# Mutations in a minibinder against an ABM domain-containing protein

The target was an ABM domain-containing protein from Gammaproteobacteria.

Target sequence: MTDPRRHSVKTVTLTGFIQIPDADLEAVTEELINHKLLTRQESGCLKFEVTQCNNDPHRFDVYEVFCGQSAFEAHQRRVKASHWGKITANASRHYTVTPPLQTGE

Starting binder sequence: ESLEDYLGIDFDKLSDEEIEKFAKEFRKFSKKNFPKQRKEFGLDEELEDLEWLKKFAAKMAQYYDKAGKRKEQDFFARMHVRVRDVLRKR

Computed backbone of the complex, before any changes:
Amino acid sequence: MTDPRRHSVKTVTLTGFIQIPDADLEAVTEELINHKLLTRQESGCLKFEVTQCNNDPHRFDVYEVFCGQSAFEAHQRRVKASHWGKITANASRHYTVTPPLQTGE
Amino acid sequence: ESLEDYLGIDFDKLSDEEIEKFAKEFRKFSKKNFPKQRKEFGLDEELEDLEWLKKFAAKMAQYYDKAGKRKEQDFFARMHVRVRDVLRKR
Repeated sequence: MTDPRRHSVKTVTLTGFIQIPDADLEAVTEELINHKLLTRQESGCLKFEVTQCNNDPHRFDVYEVFCGQSAFEAHQRRVKASHWGKITANASRHYTVTPPLQTGE
Repeated sequence: ESLEDYLGIDFDKLSDEEIEKFAKEFRKFSKKNFPKQRKEFGLDEELEDLEWLKKFAAKMAQYYDKAGKRKEQDFFARMHVRVRDVLRKR
């Protein structure tokens, strides 16, 4: 059984969380619905979970898997241009990307 | 008359006027089919139908996402976005 992805790319995993200021919480929570919808439609998105923490409503735990660095970078470009990107401009981001992204590729 | 009958709707093919009619009809449908969720969500029943449905669809998308029910989550997410887009044109 041969998976073309095994021959050319490694998956990229992002784990961590974001902290959303009180002032932005309502707008971000509503836009998260659209953000998940759009991200899950990207062909390179293998998994996309964003979960509001029950004990800290300002914290959203993030788990993302993309089929490769190119797909992850395409996702990042779309997010930067999106309404999600605009309304989360004041969020603090605490992410780990595995494997580390390679420059110039 | 069940949720299954609605899951195939392509909201992008409906006109804004059809979305307004849908919001009224689905609000009525929800009274019969989601009474527990409606009570738990506590939405303002004085809201006009589109605004009410925007909020209800958001809550239902979150509910089904938490439950791991992807088809239902996707349906309510698409409903939310389409209704929101109609409201933004006003």

All structures and binding effects described here were computed rather than measured, and they may be mistaken.

## D85A

For binding to the target, D85A was predicted to be beneficial. Position 85, in binder helix 5, made no persistent target contact as either aspartate or alanine, so the contacts did not explain the gain. Alanine favors helices more than aspartate does and may have steadied this one. The candidate became the parent.

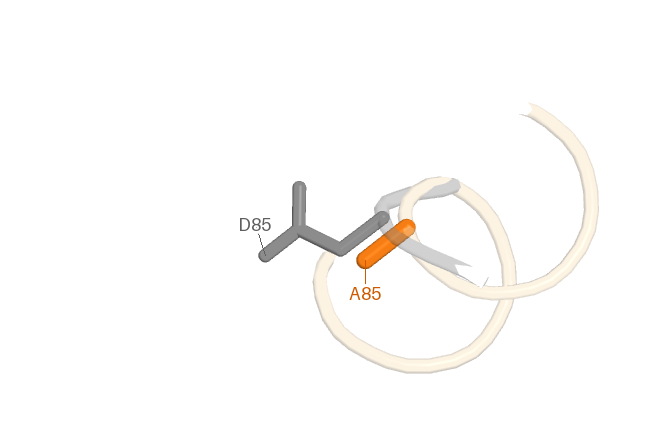
D85A, with no target residue near enough to draw; in the close-ups the old side chain is gray, the new one orange and target residues blue. Dashes in these pictures mark polar contacts in a single prediction; some don't hold up in repeat predictions, and the text doesn't count them.

## A61I

The modelled grip of the A61I variant on the target loosened sharply. In the parent, A61 of binder helix 4 rested against target I33; with isoleucine, the binder could not be placed reliably. The fit probably left too little room for a larger, branched side chain. The parent was retained.

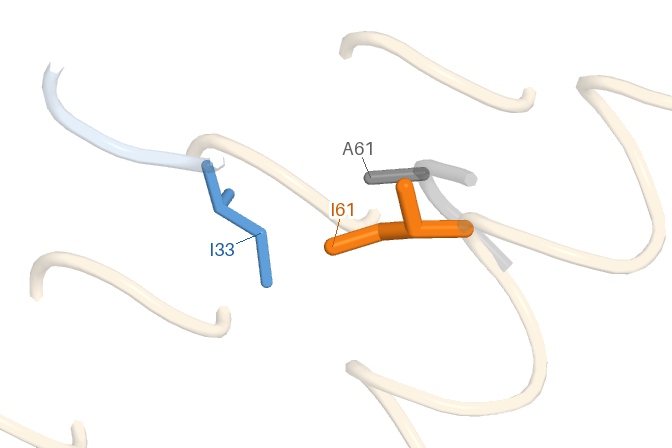
A61I beside target I33.

## D65R

The prediction for D65R was that binding was down by a wide margin. D65, in binder helix 4, had formed salt bridges with target K36 and R40, despite lying near the like-charged target E49. Arginine gave no dependable model of the complex, plausibly because the charge reversal turned those attractions into repulsion. The mutation was discarded.

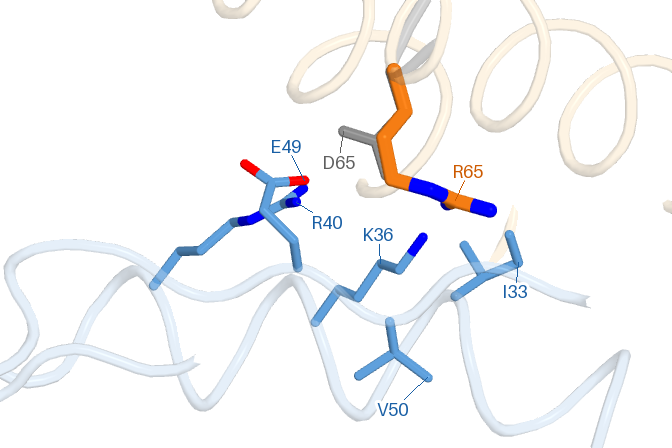
D65R laid onto the parent's pose, with target I33, K36, R40, E49 and V50.

## D65E

When D65E was made in this binder, predicted binding went down steeply. Glutamate kept the salt bridges to target K36 and R40 and remained near target E49. Binder R84 gained packing against target E30, but binder Q73 lost its hydrogen bond to target R40. The extra methylene may have disturbed the geometry around that arginine, suggesting that length mattered as well as charge. D65 was kept.

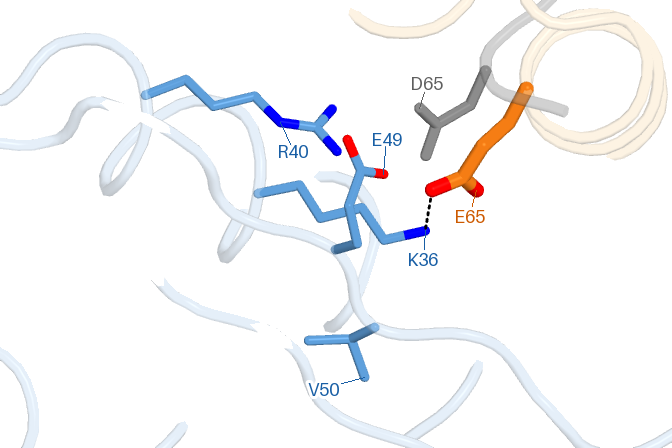
D65E with target K36, R40, E49 and V50.

## H80F

The sequence containing H80F was predicted to bind the target more tightly. Both histidine and phenylalanine at this position in binder helix 5 lay against target E30 and I33, and binder D65 now also packed against target K36. The larger, nonpolar ring probably made a better cover for I33 and the aliphatic part of E30. D85A/H80F became the parent.

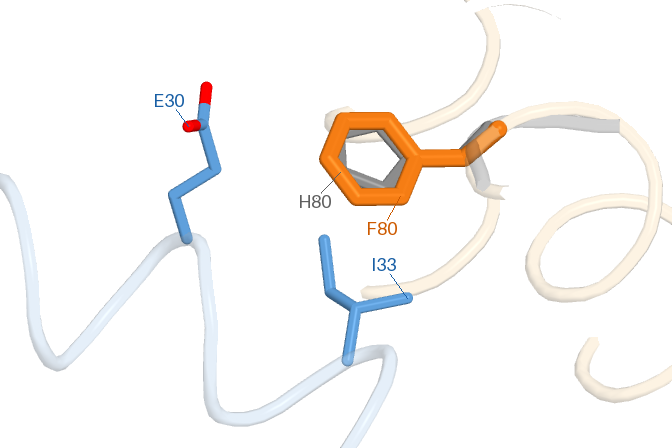
H80F beside target E30 and I33.

## R70V

R70V was harmful to predicted binding. R70, in binder helix 5, had formed a salt bridge with target E49 while sitting near the positive target R40. Valine made no lasting target contact, although binder A77 gained packing against target L37. The salt bridge was apparently worth more than that packing and the relief of any repulsion from R40. R70 was retained.

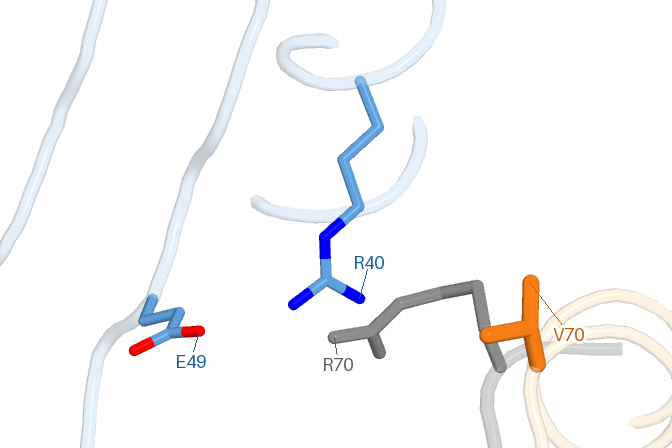
R70V with target R40 and E49.

## D74E

The computed grip of the D74E variant neither tightened nor loosened appreciably. Aspartate and glutamate at this position in binder helix 5 both only grazed target L37. Binder A77 gained packing against L37, while binder D65 lost its packing against target K36. A peripheral position seemed able to accommodate the longer acid, and the parent was unchanged.

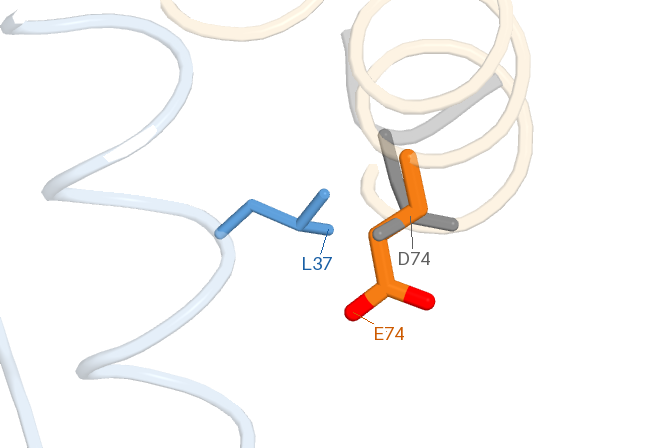
D74E near target L37.

## V81I

For V81I, predicted binding was down. In the parent, V81 of binder helix 5 lay against both target N34 and L37, whereas isoleucine kept only the N34 contact. The added carbon thus brought no extra packing, suggesting a space already well matched to valine. The mutation was not carried forward.

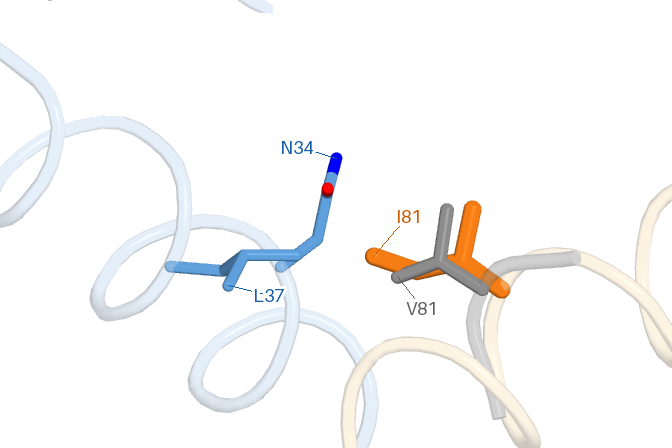
V81I beside target N34 and L37.

## E48D

With E48D in the binder, predicted binding stayed essentially where it was. Position 48 lay in a binder loop, and neither acid engaged the target consistently. Little effect would be expected from shortening such a side chain while preserving its charge. The parent was kept.

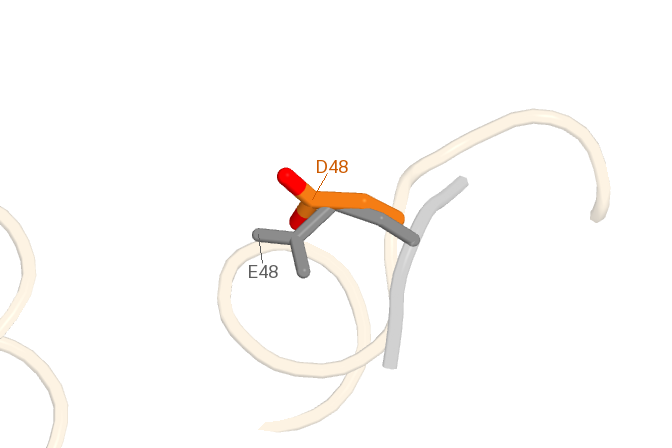
E48D, with no target residue near enough to draw.

## D65E in the D85A/H80F parent

The sequence containing D65E in this background was predicted to bind more loosely. Like aspartate, glutamate packed against target K36, bridged to target K36 and R40, and sat near target E49. Binder Q73 again lost its hydrogen bond to R40. The penalty was smaller than before, but the recurring loss supported the inference that the shorter acid let D65 and Q73 engage R40 together. D65 remained.

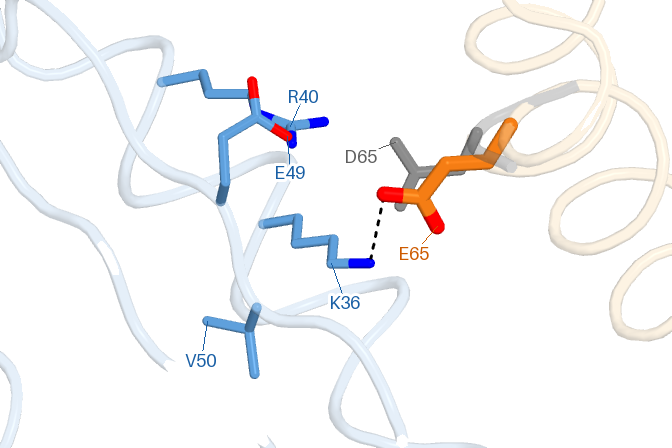
D65E in the D85A/H80F background, with target K36, R40, E49 and V50.

## A77Y

For target binding, A77Y was predicted to be severely harmful. A77, in binder helix 5, had only brushed target I33 and L37, and the tyrosine variant yielded no trustworthy bound arrangement. The light contact of alanine probably reflected a narrow gap between helices, too small for an aromatic ring. The candidate was dropped.

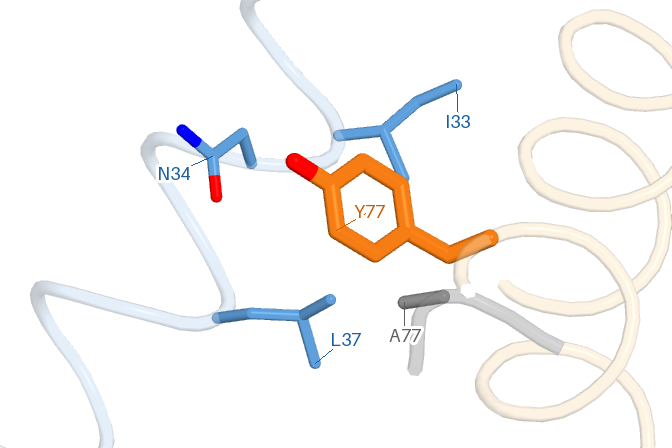
A77Y with target I33, N34 and L37.

## V81F

The predicted grip of the V81F variant loosened greatly. Valine had fitted against target N34 and L37, but with phenylalanine the binder's position on the target became uncertain. Together with V81I, this suggested that extra bulk at binder position 81 was poorly tolerated even when hydrophobic. V81 was retained.

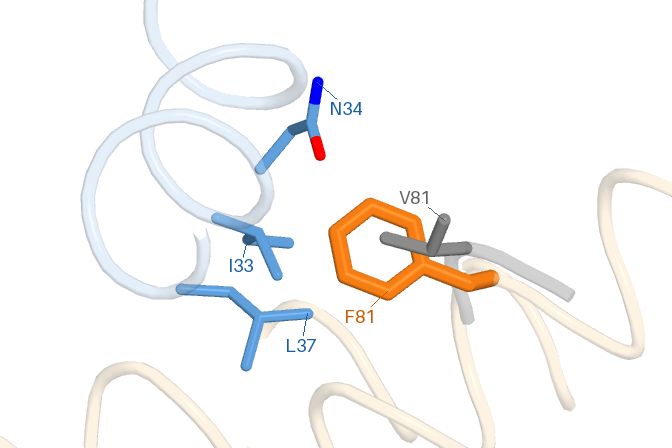
V81F with target I33, N34 and L37.

## A77N

The computed result for A77N was that binding was far down. Where alanine had made only glancing contact, asparagine packed against target I33, N34 and L37 and hydrogen-bonded to the N34 backbone. However, the binder shifted on the target. Binder K54 gained a salt bridge to target E30, and binder K55 gained bridges to target E26 and E30. Meanwhile, binder R70 lost its bridge to target E49, and binder D65 no longer packed against target K36 or lay near E49.

As with tyrosine, a residue larger than alanine seemed incompatible with the parent's fit, and the new contacts evidently did not compensate. A77 was kept.

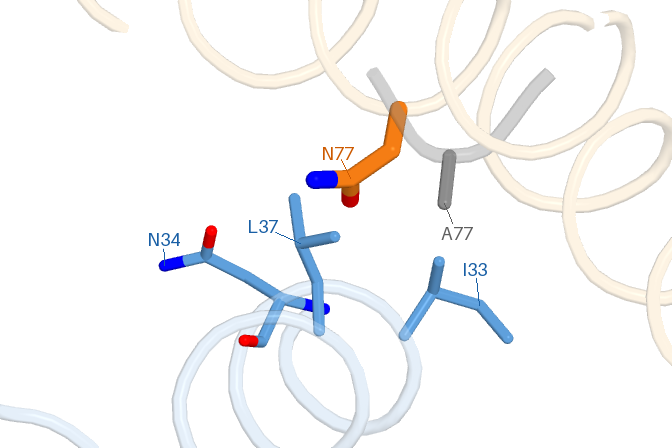
A77N with target I33, N34 and L37.

## R84K

When R84K was introduced, predicted binding went down. Arginine and lysine at this position in binder helix 5 both formed a salt bridge with target E31, so the contacts alone did not account for the loss. The longer reach and broader hydrogen-bonding group of arginine may have paired better with the carboxylate. The parent was retained.

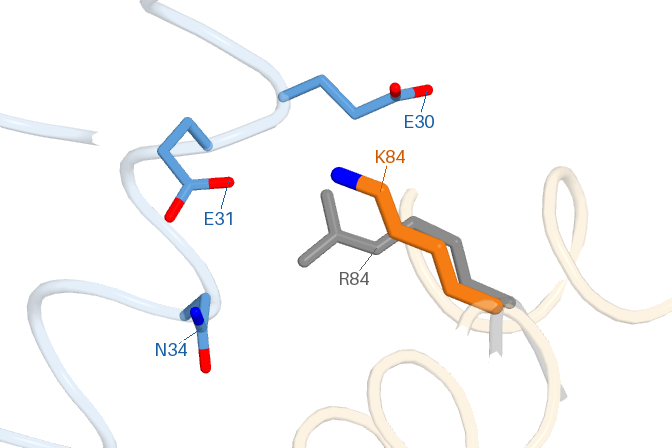
R84K with target E30, E31 and N34.

## A58M

The sequence containing A58M bound the target more tightly in the prediction. A58, in binder helix 4, had scarcely reached target I33, whereas methionine packed against both target E30 and I33. Its long, flexible side chain probably filled free space over the same patch that binder F80 contacted. D85A/H80F/A58M became the parent.

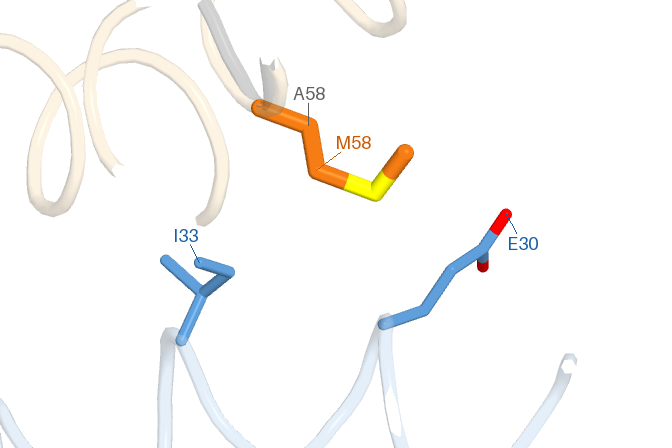
A58M beside target E30 and I33.

## V81D

V81D was strongly harmful to computed binding. In the current parent, binder V81 packed against target N34, and aspartate reduced this to a marginal contact. Lost packing and the cost of partly burying a charge were likely causes. Alongside the isoleucine and phenylalanine results, this pointed to a need for both compact size and nonpolar character. V81 was kept.

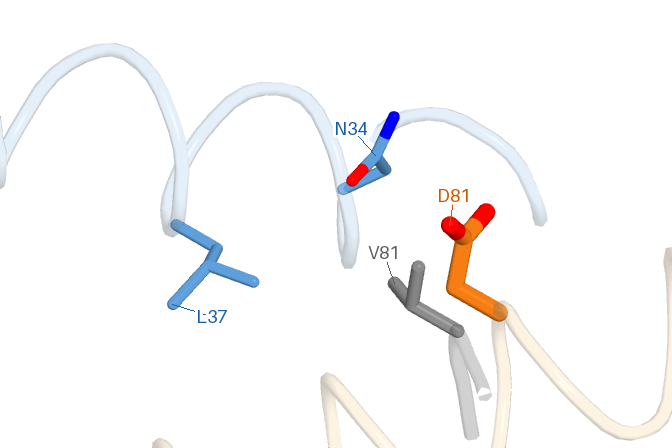
V81D with target N34 and L37.

## R78L

The modelled grip of the R78L variant loosened. Leucine, like the original arginine in binder helix 5, packed against target L37, and binder K54 gained a salt bridge with target E30. These contacts did not explain the decline. Although leucine would seem a natural partner for L37, the length or charge of arginine may have contributed something beyond packing. The mutation was discarded.

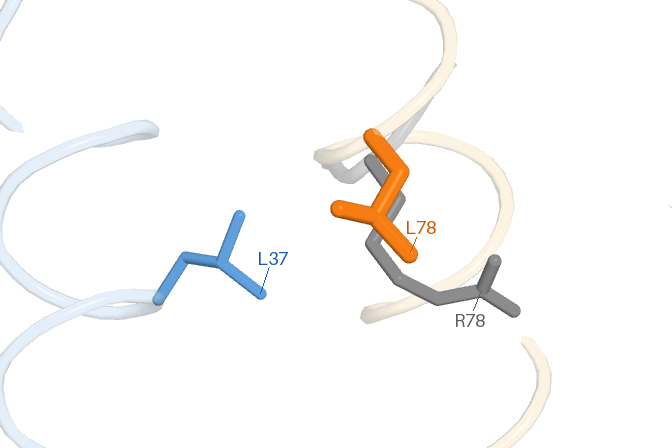
R78L beside target L37.

## D74G

For D74G, predicted binding was about flat. Glycine removed the faint contact between binder D74 and target L37 and made no sustained contact of its own. Since both lengthening and removing this side chain had little effect, it probably contributed little to the interface. The parent was unchanged.

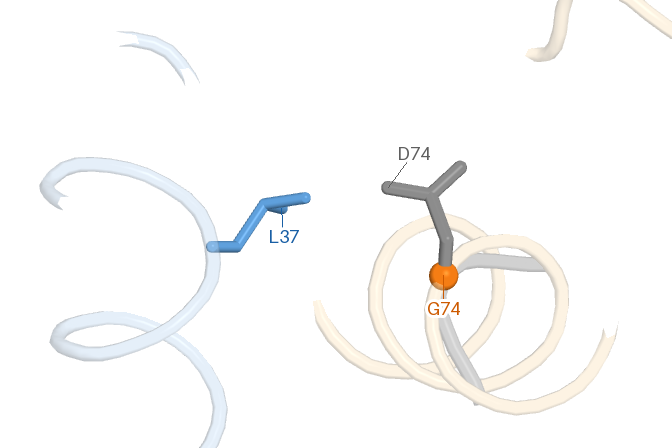
D74G near target L37.

## R78D

With R78D in the binder, predicted binding fell sharply. Aspartate still packed against target L37, so the contacts again offered no direct explanation. The order of arginine, then leucine, then aspartate was consistent with a preference for positive charge, or for a longer, helix-favoring side chain, but these could not be separated. R78 was retained.

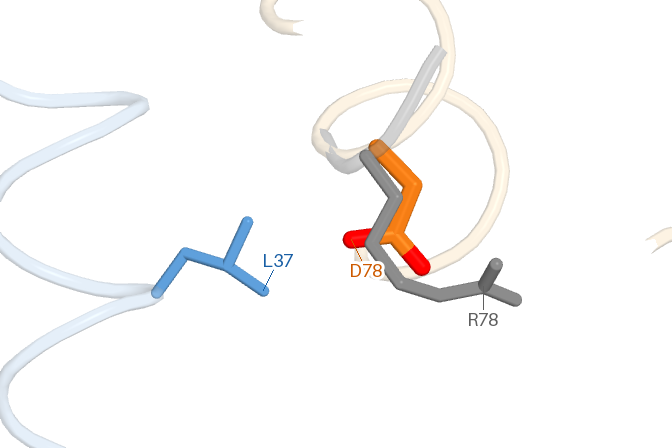
R78D beside target L37.

## Final design and the target's preferences

The best design was A58M/H80F/D85A. It was predicted to bind far better than the starting binder, and its interface was modelled with confidence.

Final binder sequence: ESLEDYLGIDFDKLSDEEIEKFAKEFRKFSKKNFPKQRKEFGLDEELEDLEWLKKFAMKMAQYYDKAGKRKEQDFFARMFVRVRAVLRKR

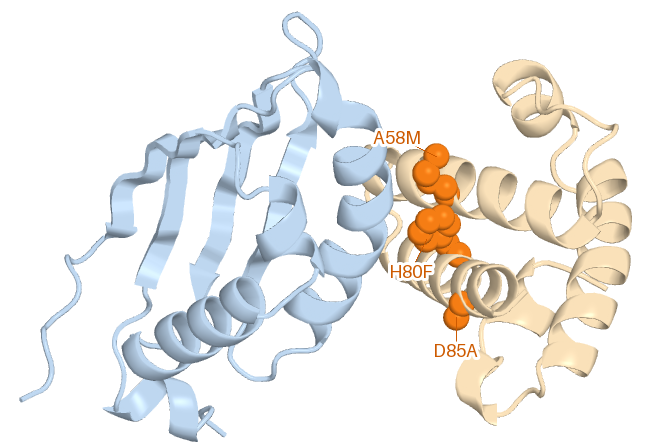
The final complex, with the target in pale blue, the binder in pale orange and the side chains that differ from the start as orange spheres.

The predictions favored binder helices 4 and 5 lying against a helical face of the target that ran from E30 to R40. Over target E30 and I33, they favored substantial nonpolar side chains, namely binder M58 and F80. Nearby positions needed to stay small: binder A61 against target I33, A77 near target I33 and L37, and V81 against target N34. Enlarging any of these, or making position 81 acidic, weakened predicted binding. Light contact alone did not indicate spare room, as the contrast between positions 58 and 77 showed.

Among the polar contacts, the predictions favored aspartate at binder position 65, pairing with target K36 and R40, with the hydrogen bond from binder Q73 to R40 preserved. They also favored arginine at binder positions 70, 78 and 84, facing target E49 (on a strand), L37 and E31, respectively. Charge reversal at 65 or 78 and neutral replacements at 70 or 78 were best avoided, as were even the conservative D65E and R84K. Binder positions 48 and 74 tolerated the mutations tried, and alanine was preferred to aspartate at 85 despite making no persistent contact with the target.